The binder covers a mixed surface on a cysteine-rich CPCC domain-containing protein from Bacillota: strands bearing aromatic, aliphatic and acidic side chains, bordered by loops and helices rich in charged residues and histidines. The binder is a nanobody of 121 residues, numbered sequentially rather than by an antibody scheme. All structures and binding changes described here are computed, not measured in the laboratory.

Target sequence: MKKYRCLCCGNLTLATRAEYDICPVCFWEDDAYLMLDGDEMRFLYYEQKPLPEDLLNLHSGANHGLTLKEGQQNYKAFGACEKEMIPHVRKPKPFEKS

Starting nanobody: QLQLVESGGGLVQAGGSMRLSCAASGTEYIPMMGWHRQAPGKQRELVAEIYGGRPYYDDSVKGRFTISRDNTKNTVYLQMNSLKVEDTAVYYCAAATVYYDDGLPEYRRYWGQGTQVTVSS

This is the structural model for those sequences.
């Protein structure tokens, strides 16, 4: 079954794309608003590339107004997309890192 | 398996009010419950959610909508006041449960079937 890479932490943790699935490693919700341009899936374009700056600076309603860049910075700093979520996450499993 | 049953949708005049309810089946702990909506031709968007007793609202509904939860019934409510035509959408109940796999938390997202809310001018 295909897994999708979380845009915040980079681990292959999501069962779906752009359907608000919750990453178990960083707690980022996979917001459809960031990933879709009308009915087209932006994520196919960026899945295996560095994300462009304009995508990184979009605010995610599902993630309480955080930008993806802020979520990534938070993950690097304290292991979750926001501090409130630290007790609710886990380290990535080996098969999720590839 | 967790089941979410929405009720309360329908037709309402602009400026009016409507209350949505969503009951979760089962005895699972449900740390997150909330509401998303999807207007025709648009993407599903978060409306409101409640986690650990703390509500969050999208800016478009803040001050007009109120989310509340009855933990004894695993039921979440959305009180919608001062409704606008642009609030017209299918409203989906959303929940996230937590499971522990080898002591590590795993969150799982569940969705209701949706209830239509139509706001006429």
């Amino acid at each position: 079954m295909k897994k999708y890479r979380c845009l915040c932490c980079g681990n292959l943790t999501l069962a779906t794309r752009a359907e608000y699935d919750i990453c178990p490693v960083c707690f980022w919700e996979d917001d459809a608003y960031l990933m879709l341009d009308g009915d087209e899936m932006r994520f196919l374009y960026y899945e295996q590339k560095p994300l462009p700056e304009d995508l990184l600076n979009l605010h995610s309603g599902a993630n309480h107004g955080l930008t993806l860049k802020e979520g990534q910075q938070n993950y690097k700093a304290f292991g979750a997309c926001e501090k409130e979520m630290i007790p609710h996450v886990r380290k990535p499993k080996p098969f999720e890192k590839s | 398996q967790l089941q979410l049953v929405e009720s309360g949708g329908g037709l309402v005049q602009a400026g009016g009010s409507m209350r949505l309810s969503c009951a979760a089946s089962g005895t699972e702990y449900i740390p997150m419950m909330g509401w998303h909506r999807q207007a025709p031709g648009k993407q599903r968007e978060l409306v409101a959610e409640i986690y650990g007793g703390r509500p969050y609202y999208d800016d478009s509904v803040k001050g007009r909508f109120t989310i509340s939860r009855d933990n004894t019934k695993n039921t979440v409510y959305l009180q919608m006041n001062s409704l606008k035509v642009e609030d017209t959408a299918v409203y989906y109940c959303a929940a996230a449960t937590v499971y522990y796999d080898d002591g590590l938390p795993e969150y799982r997202r569940y969705w209701g079937q949706g209830t239509q809310v139509t706001v006429s001018s």

Each trial makes one or more replacements in the current lead, the best nanobody so far, beginning with the starting design.

When D101Y is applied, binding should persist essentially unchanged. Asp101 in the binder's CDR3 forms a salt bridge with target Lys93, whereas tyrosine finds no lasting partner. Binder Glu106 also loses its bridge to that lysine, suggesting that these charge pairs contribute little here.

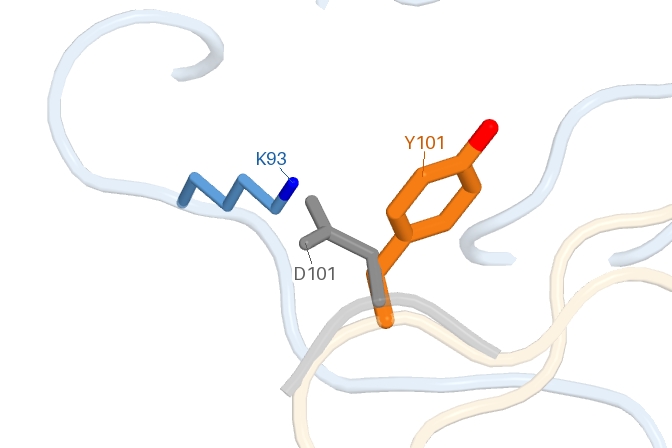
D101Y beside target Lys93, with the old side chain gray, the new one orange and target residues blue. In every panel, a dashed line is a polar contact in that particular model; some don't hold up in repeat predictions, and the text doesn't count them.

Against the current lead, P105Y likely ties on binding. Like the CDR3 proline, tyrosine rests against target His88 and Val89, but it trades packing on Arg90 for a backbone hydrogen bond. Neighboring contacts come and go, apparently in balance, and proline stays.

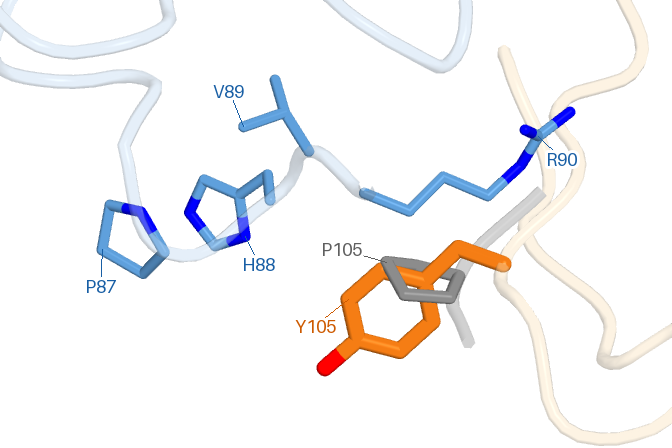
P105Y with target Pro87, His88, Val89 and Arg90.

Variant E49R gives parity in predicted affinity. Glu49 in CDR2 hydrogen-bonds to target His64 but lies near the like charge of target Glu29. Arginine makes a salt bridge with Glu29 and a hydrogen bond to the backbone of target Ala62. Losing the histidine bond may offset the better charge match, and the replacement is not kept.

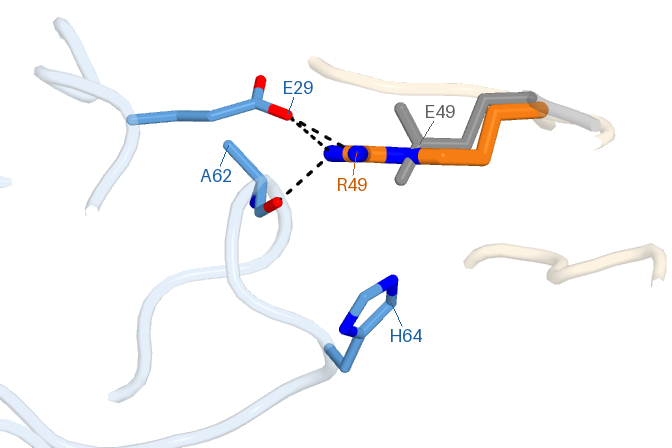
E49R with target Glu29, Ala62 and His64.

For Y51L, the prediction is greatly enhanced binding. Tyr51 in CDR2 lies against target Met85 and His88 and hydrogen-bonds to the latter, while leucine retains only the methionine contact. Contacts alone do not explain the gain, although a smaller hydrophobic side chain may let the surfaces fit together more easily. This variant becomes the current lead.

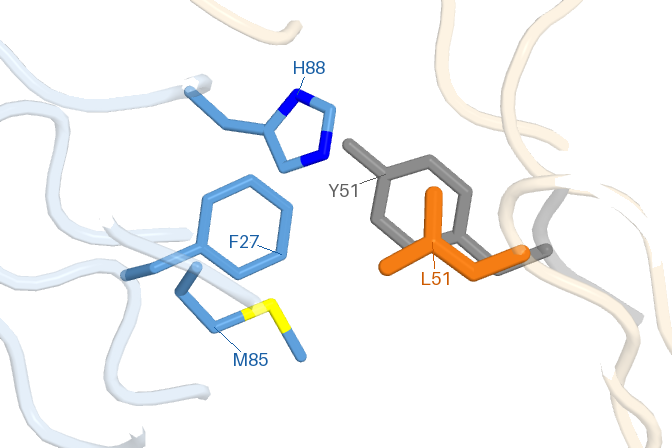
Y51L with target Phe27, Met85 and His88.

If E49R, R54V and Y99W are introduced together, binding is expected to stay about the same. In CDR2, valine gives up the salt bridge from Arg54 to target Glu84, but Arg49 now pairs with that glutamate, perhaps compensating. CDR3 position 99 has no stable contact with either ring, and framework His36 leaves target Tyr20. The current lead stands.

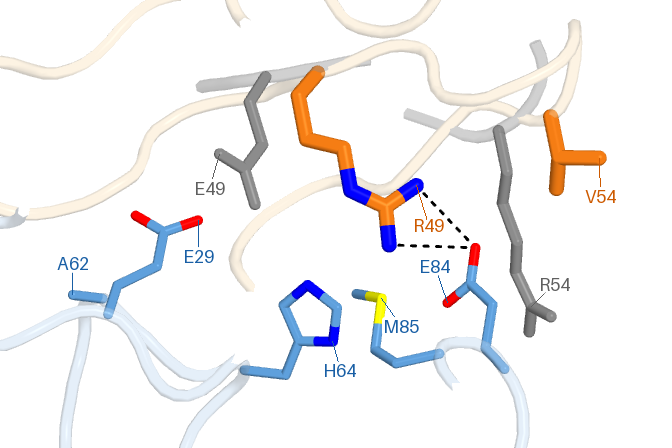
E49R and R54V with target Glu29, Ala62, His64, Glu84 and Met85.

The variant carrying E49M, Y56L and L104I is predicted to be a far weaker binder than the current lead. Before replacement, binder Glu49 and Tyr56 both engage target His64, and Leu104 lies against target Arg90. The variant cannot be placed reliably on the target, so its contacts are unknown. Disturbing both histidine partners is one possible cause, and the set is dropped.

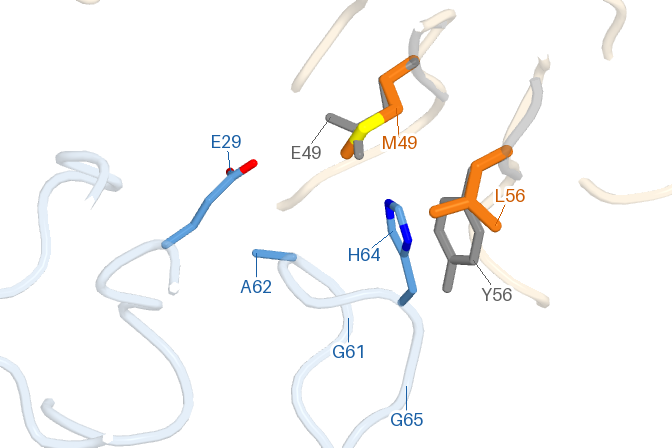
Y56L and E49M overlaid on the earlier design's pose, near target Glu29, Ala62 and His64.

When Y56K and Y107K are applied, binding should weaken sharply. Binder Tyr56 covers target His64, while Tyr107 in CDR3 packs against target Ile22, Phe27 and His88 and hydrogen-bonds to His88. Flexible, charged lysines are plausibly poor substitutes for these rings, but no dependable binding geometry emerges, and neither replacement can be blamed alone. Both are discarded.

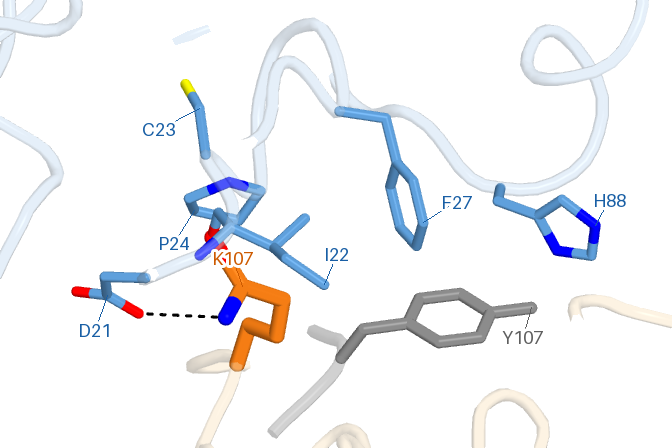
Y107K with target residues including Ile22, Pro24, Phe27 and His88.

Against the current lead, E49R with R109K likely loses on binding. Lysine preserves the contacts of CDR3 Arg109, packing on target Ile22 and pairing with Glu29. Binder Arg49 bridges to target Glu84 in place of the His64 hydrogen bond, and framework Arg44 loses its backbone bond to target Tyr20. The earlier tolerance of E49R casts suspicion on lysine, although its effect is not isolated. Neither is kept.

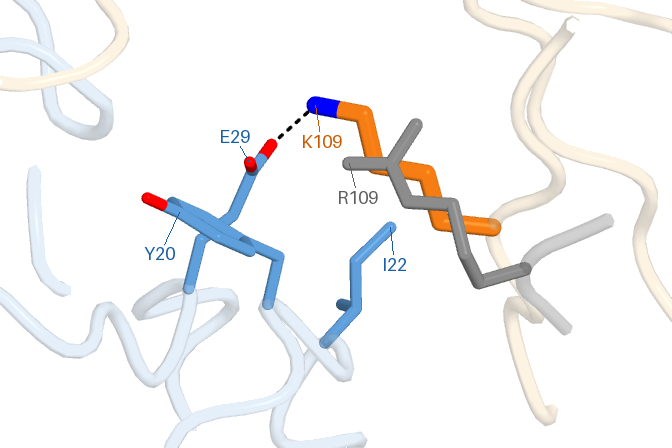
R109K with target Tyr20, Ile22 and Glu29.

Variant R54V leaves predicted affinity about level. Binder Arg54 both touches target Glu84 and forms a salt bridge with it, and the short valine does neither. The bridge seems dispensable, as can happen when water competes for the charges. The current lead is unchanged.

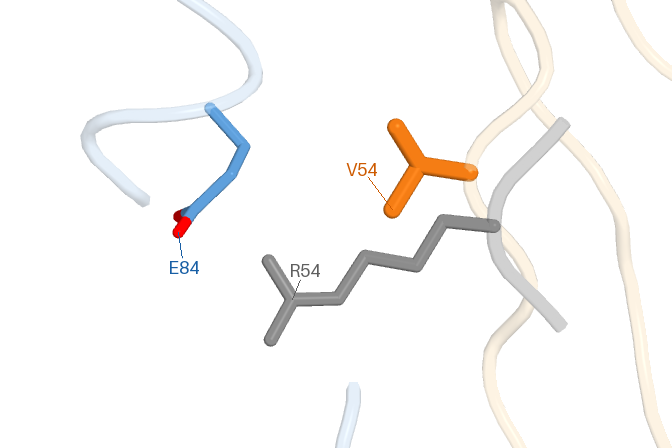
R54V beside target Glu84.

For M32W with P105D, the prediction is greatly reduced binding. Met32 in CDR1 rests on target Phe27, while binder Pro105 only grazes target Pro24, His88, Val89 and Arg90. Tryptophan might crowd the interface, or aspartate might loosen CDR3, but the modelled complex is too uncertain to tell. The pair is set aside.

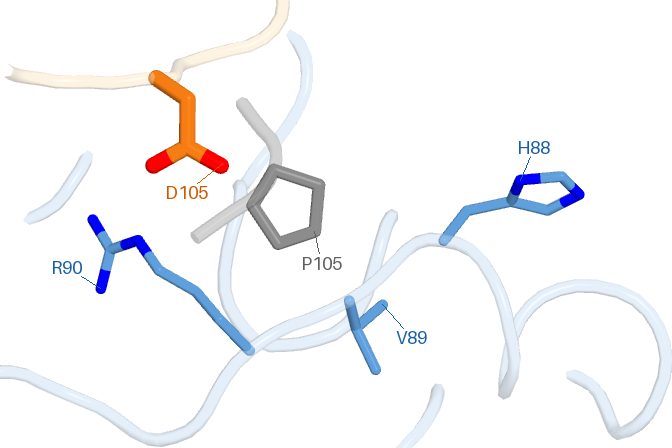
P105D overlaid on the earlier design's pose, with target His88, Val89 and Arg90.

If D101E, Y107T and R109W are introduced, binding is expected to fall steeply. The original CDR3 residues supply salt bridges to target Lys93 and Glu29 and packing across Ile22, Phe27 and His88. No trustworthy arrangement is found for the variant, which is dropped. Since binder position 101 tolerates tyrosine in the starting design, losing the ring at 107 or the charge at 109 is the likelier cause.

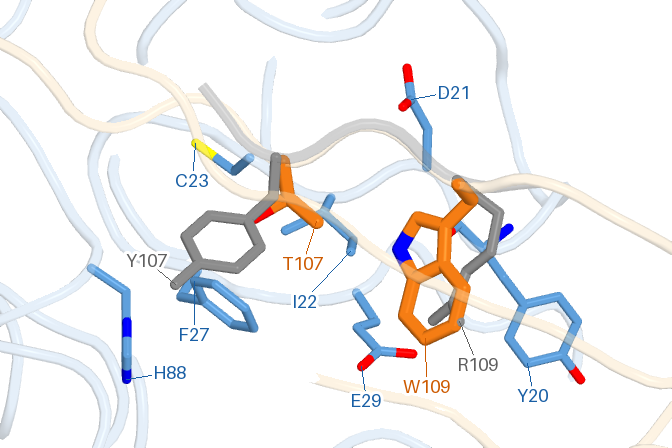
Y107T and R109W overlaid on the earlier design's pose, near target Tyr20, Ile22, Phe27, Glu29 and His88.

The L104V variant is a weaker predicted binder than the current lead. Both side chains lie against target Arg90, but with valine, binder Tyr107 loses contact with target Ile22. A shorter, beta-branched residue may therefore shift CDR3 while preserving its own contact. Leucine stays.

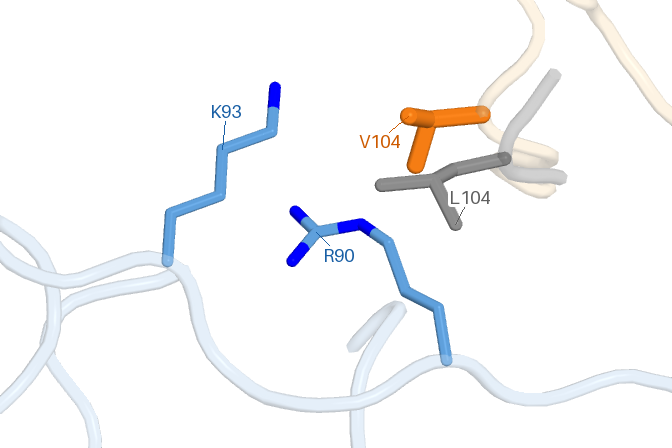
L104V with target Arg90 and Lys93.

When L51P, L104G and Y107F are applied, binding should weaken greatly. The replaced residues contact target Met85, Arg90 and the patch around Phe27, respectively, and the variant's placement is unreliable. Proline restricts the backbone, glycine removes a side chain, and phenylalanine lacks the hydroxyl for bonding to target His88. Any could contribute, and none is retained.

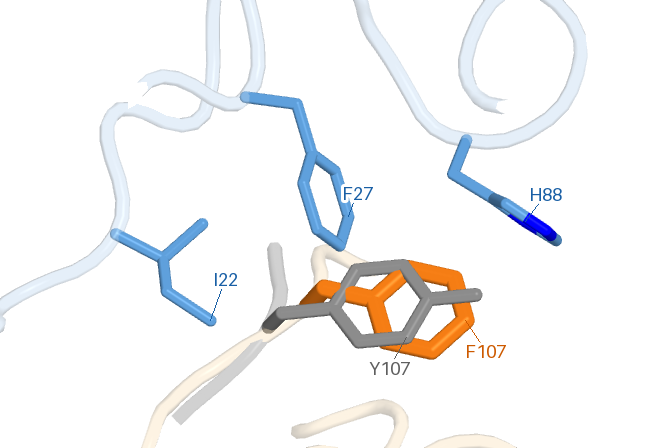
Y107F with target Ile22, Phe27 and His88.

Against the current lead, Y29S likely ties on binding. Neither side chain at this CDR1 position engages the target consistently, which probably explains the tolerance. Binder Glu106 loses its contact with target Pro24 at no evident cost, and the current lead remains.

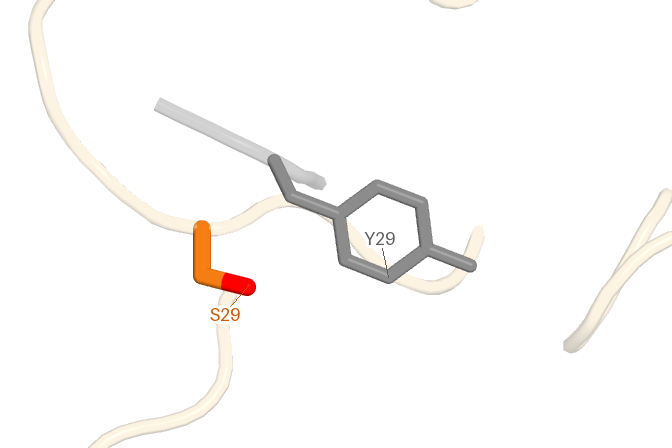
Y29S, with the old binder overlaid on the new pose and no target residue close enough to draw.

The combination R54Y, Y56T and E106D gives a gain in predicted affinity. Binder Tyr54 merely brushes target Glu84, giving up the salt bridge, while Thr56 keeps the packing on target His64 and adds a hydrogen bond. Binder Asp106 leaves target Pro24 and pairs with Lys93 as well as Arg90, though it approaches the like charge of Glu96. Elsewhere, binder Met32 reaches target Ile22, binder Pro105 gains packing and a backbone hydrogen bond with target Arg90, and binder Tyr107 loses its hydrogen bond to target His88. The credit cannot be divided, and all three replacements enter the current lead.

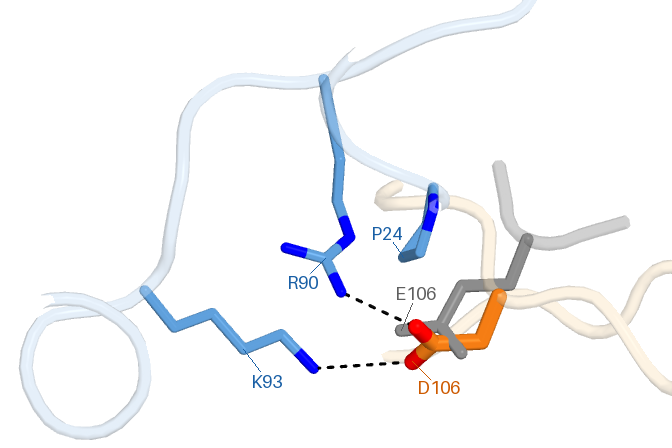
E106D with target Pro24, Arg90 and Lys93.

For D106E with R108K, the prediction is enhanced binding. Restored Glu106 has the same charged neighbors as the aspartate, and CDR3 position 108 makes no sustained contact before or after. The new interactions appear in CDR2, where Tyr54 hydrogen-bonds to target His64 and Glu82 and packs against Met85. The binder may settle slightly differently, but neither replacement is isolated as the cause. Both are carried forward.

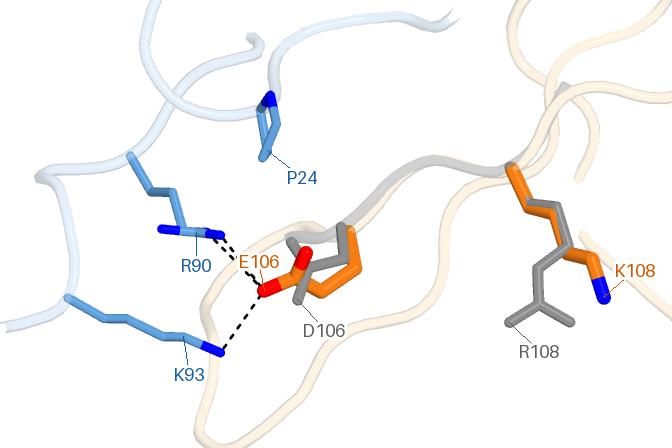
D106E and R108K with target Pro24, Arg90 and Lys93.

The best design overall thus carries Y51L, R54Y, Y56T and R108K. Its interface is modelled with confidence, and its predicted binding is far better than that of the starting nanobody.

Final nanobody: QLQLVESGGGLVQAGGSMRLSCAASGTEYIPMMGWHRQAPGKQRELVAEILGGYPTYDDSVKGRFTISRDNTKNTVYLQMNSLKVEDTAVYYCAAATVYYDDGLPEYKRYWGQGTQVTVSS

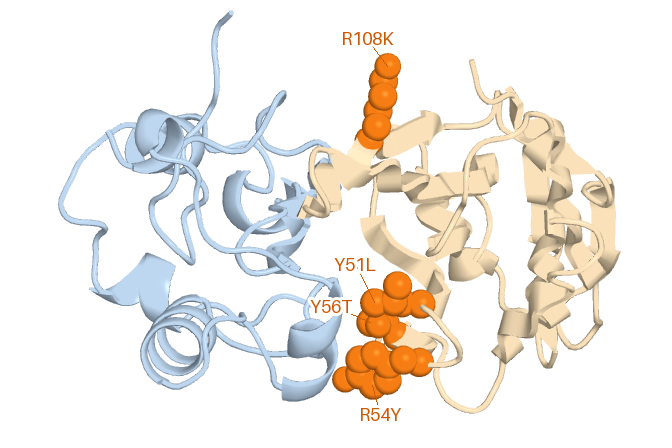
The final complex, with the target pale blue, the binder pale orange and side chains that differ from the start as orange spheres.

The predictions favor a binder that covers the target's strands with hydrophobic and aromatic side chains: Met32 and Tyr107 over target Ile22 and Phe27, and framework His36 and Trp111 against target Tyr20. Beside them, binder Arg109 pairs with target Glu29. In CDR2, the clearest preference is for leucine over tyrosine at 51, facing target Met85, Phe27 and His88. Tyr54 and Thr56 offer packing and hydrogen bonds to target His64, although their support comes only from combined replacements. In CDR3, Leu104, Pro105 and an acidic residue at 106 meet target Arg90.

The predictions disfavor shortening binder Leu104 to valine, as well as the tested combinations that replace Met32, Tyr107 or Arg109 or put leucine or lysine at 56. Adding or removing a salt bridge at binder positions 49, 54 or 101 changes little by itself, so a close fit appears to matter more to this target than additional charge pairs.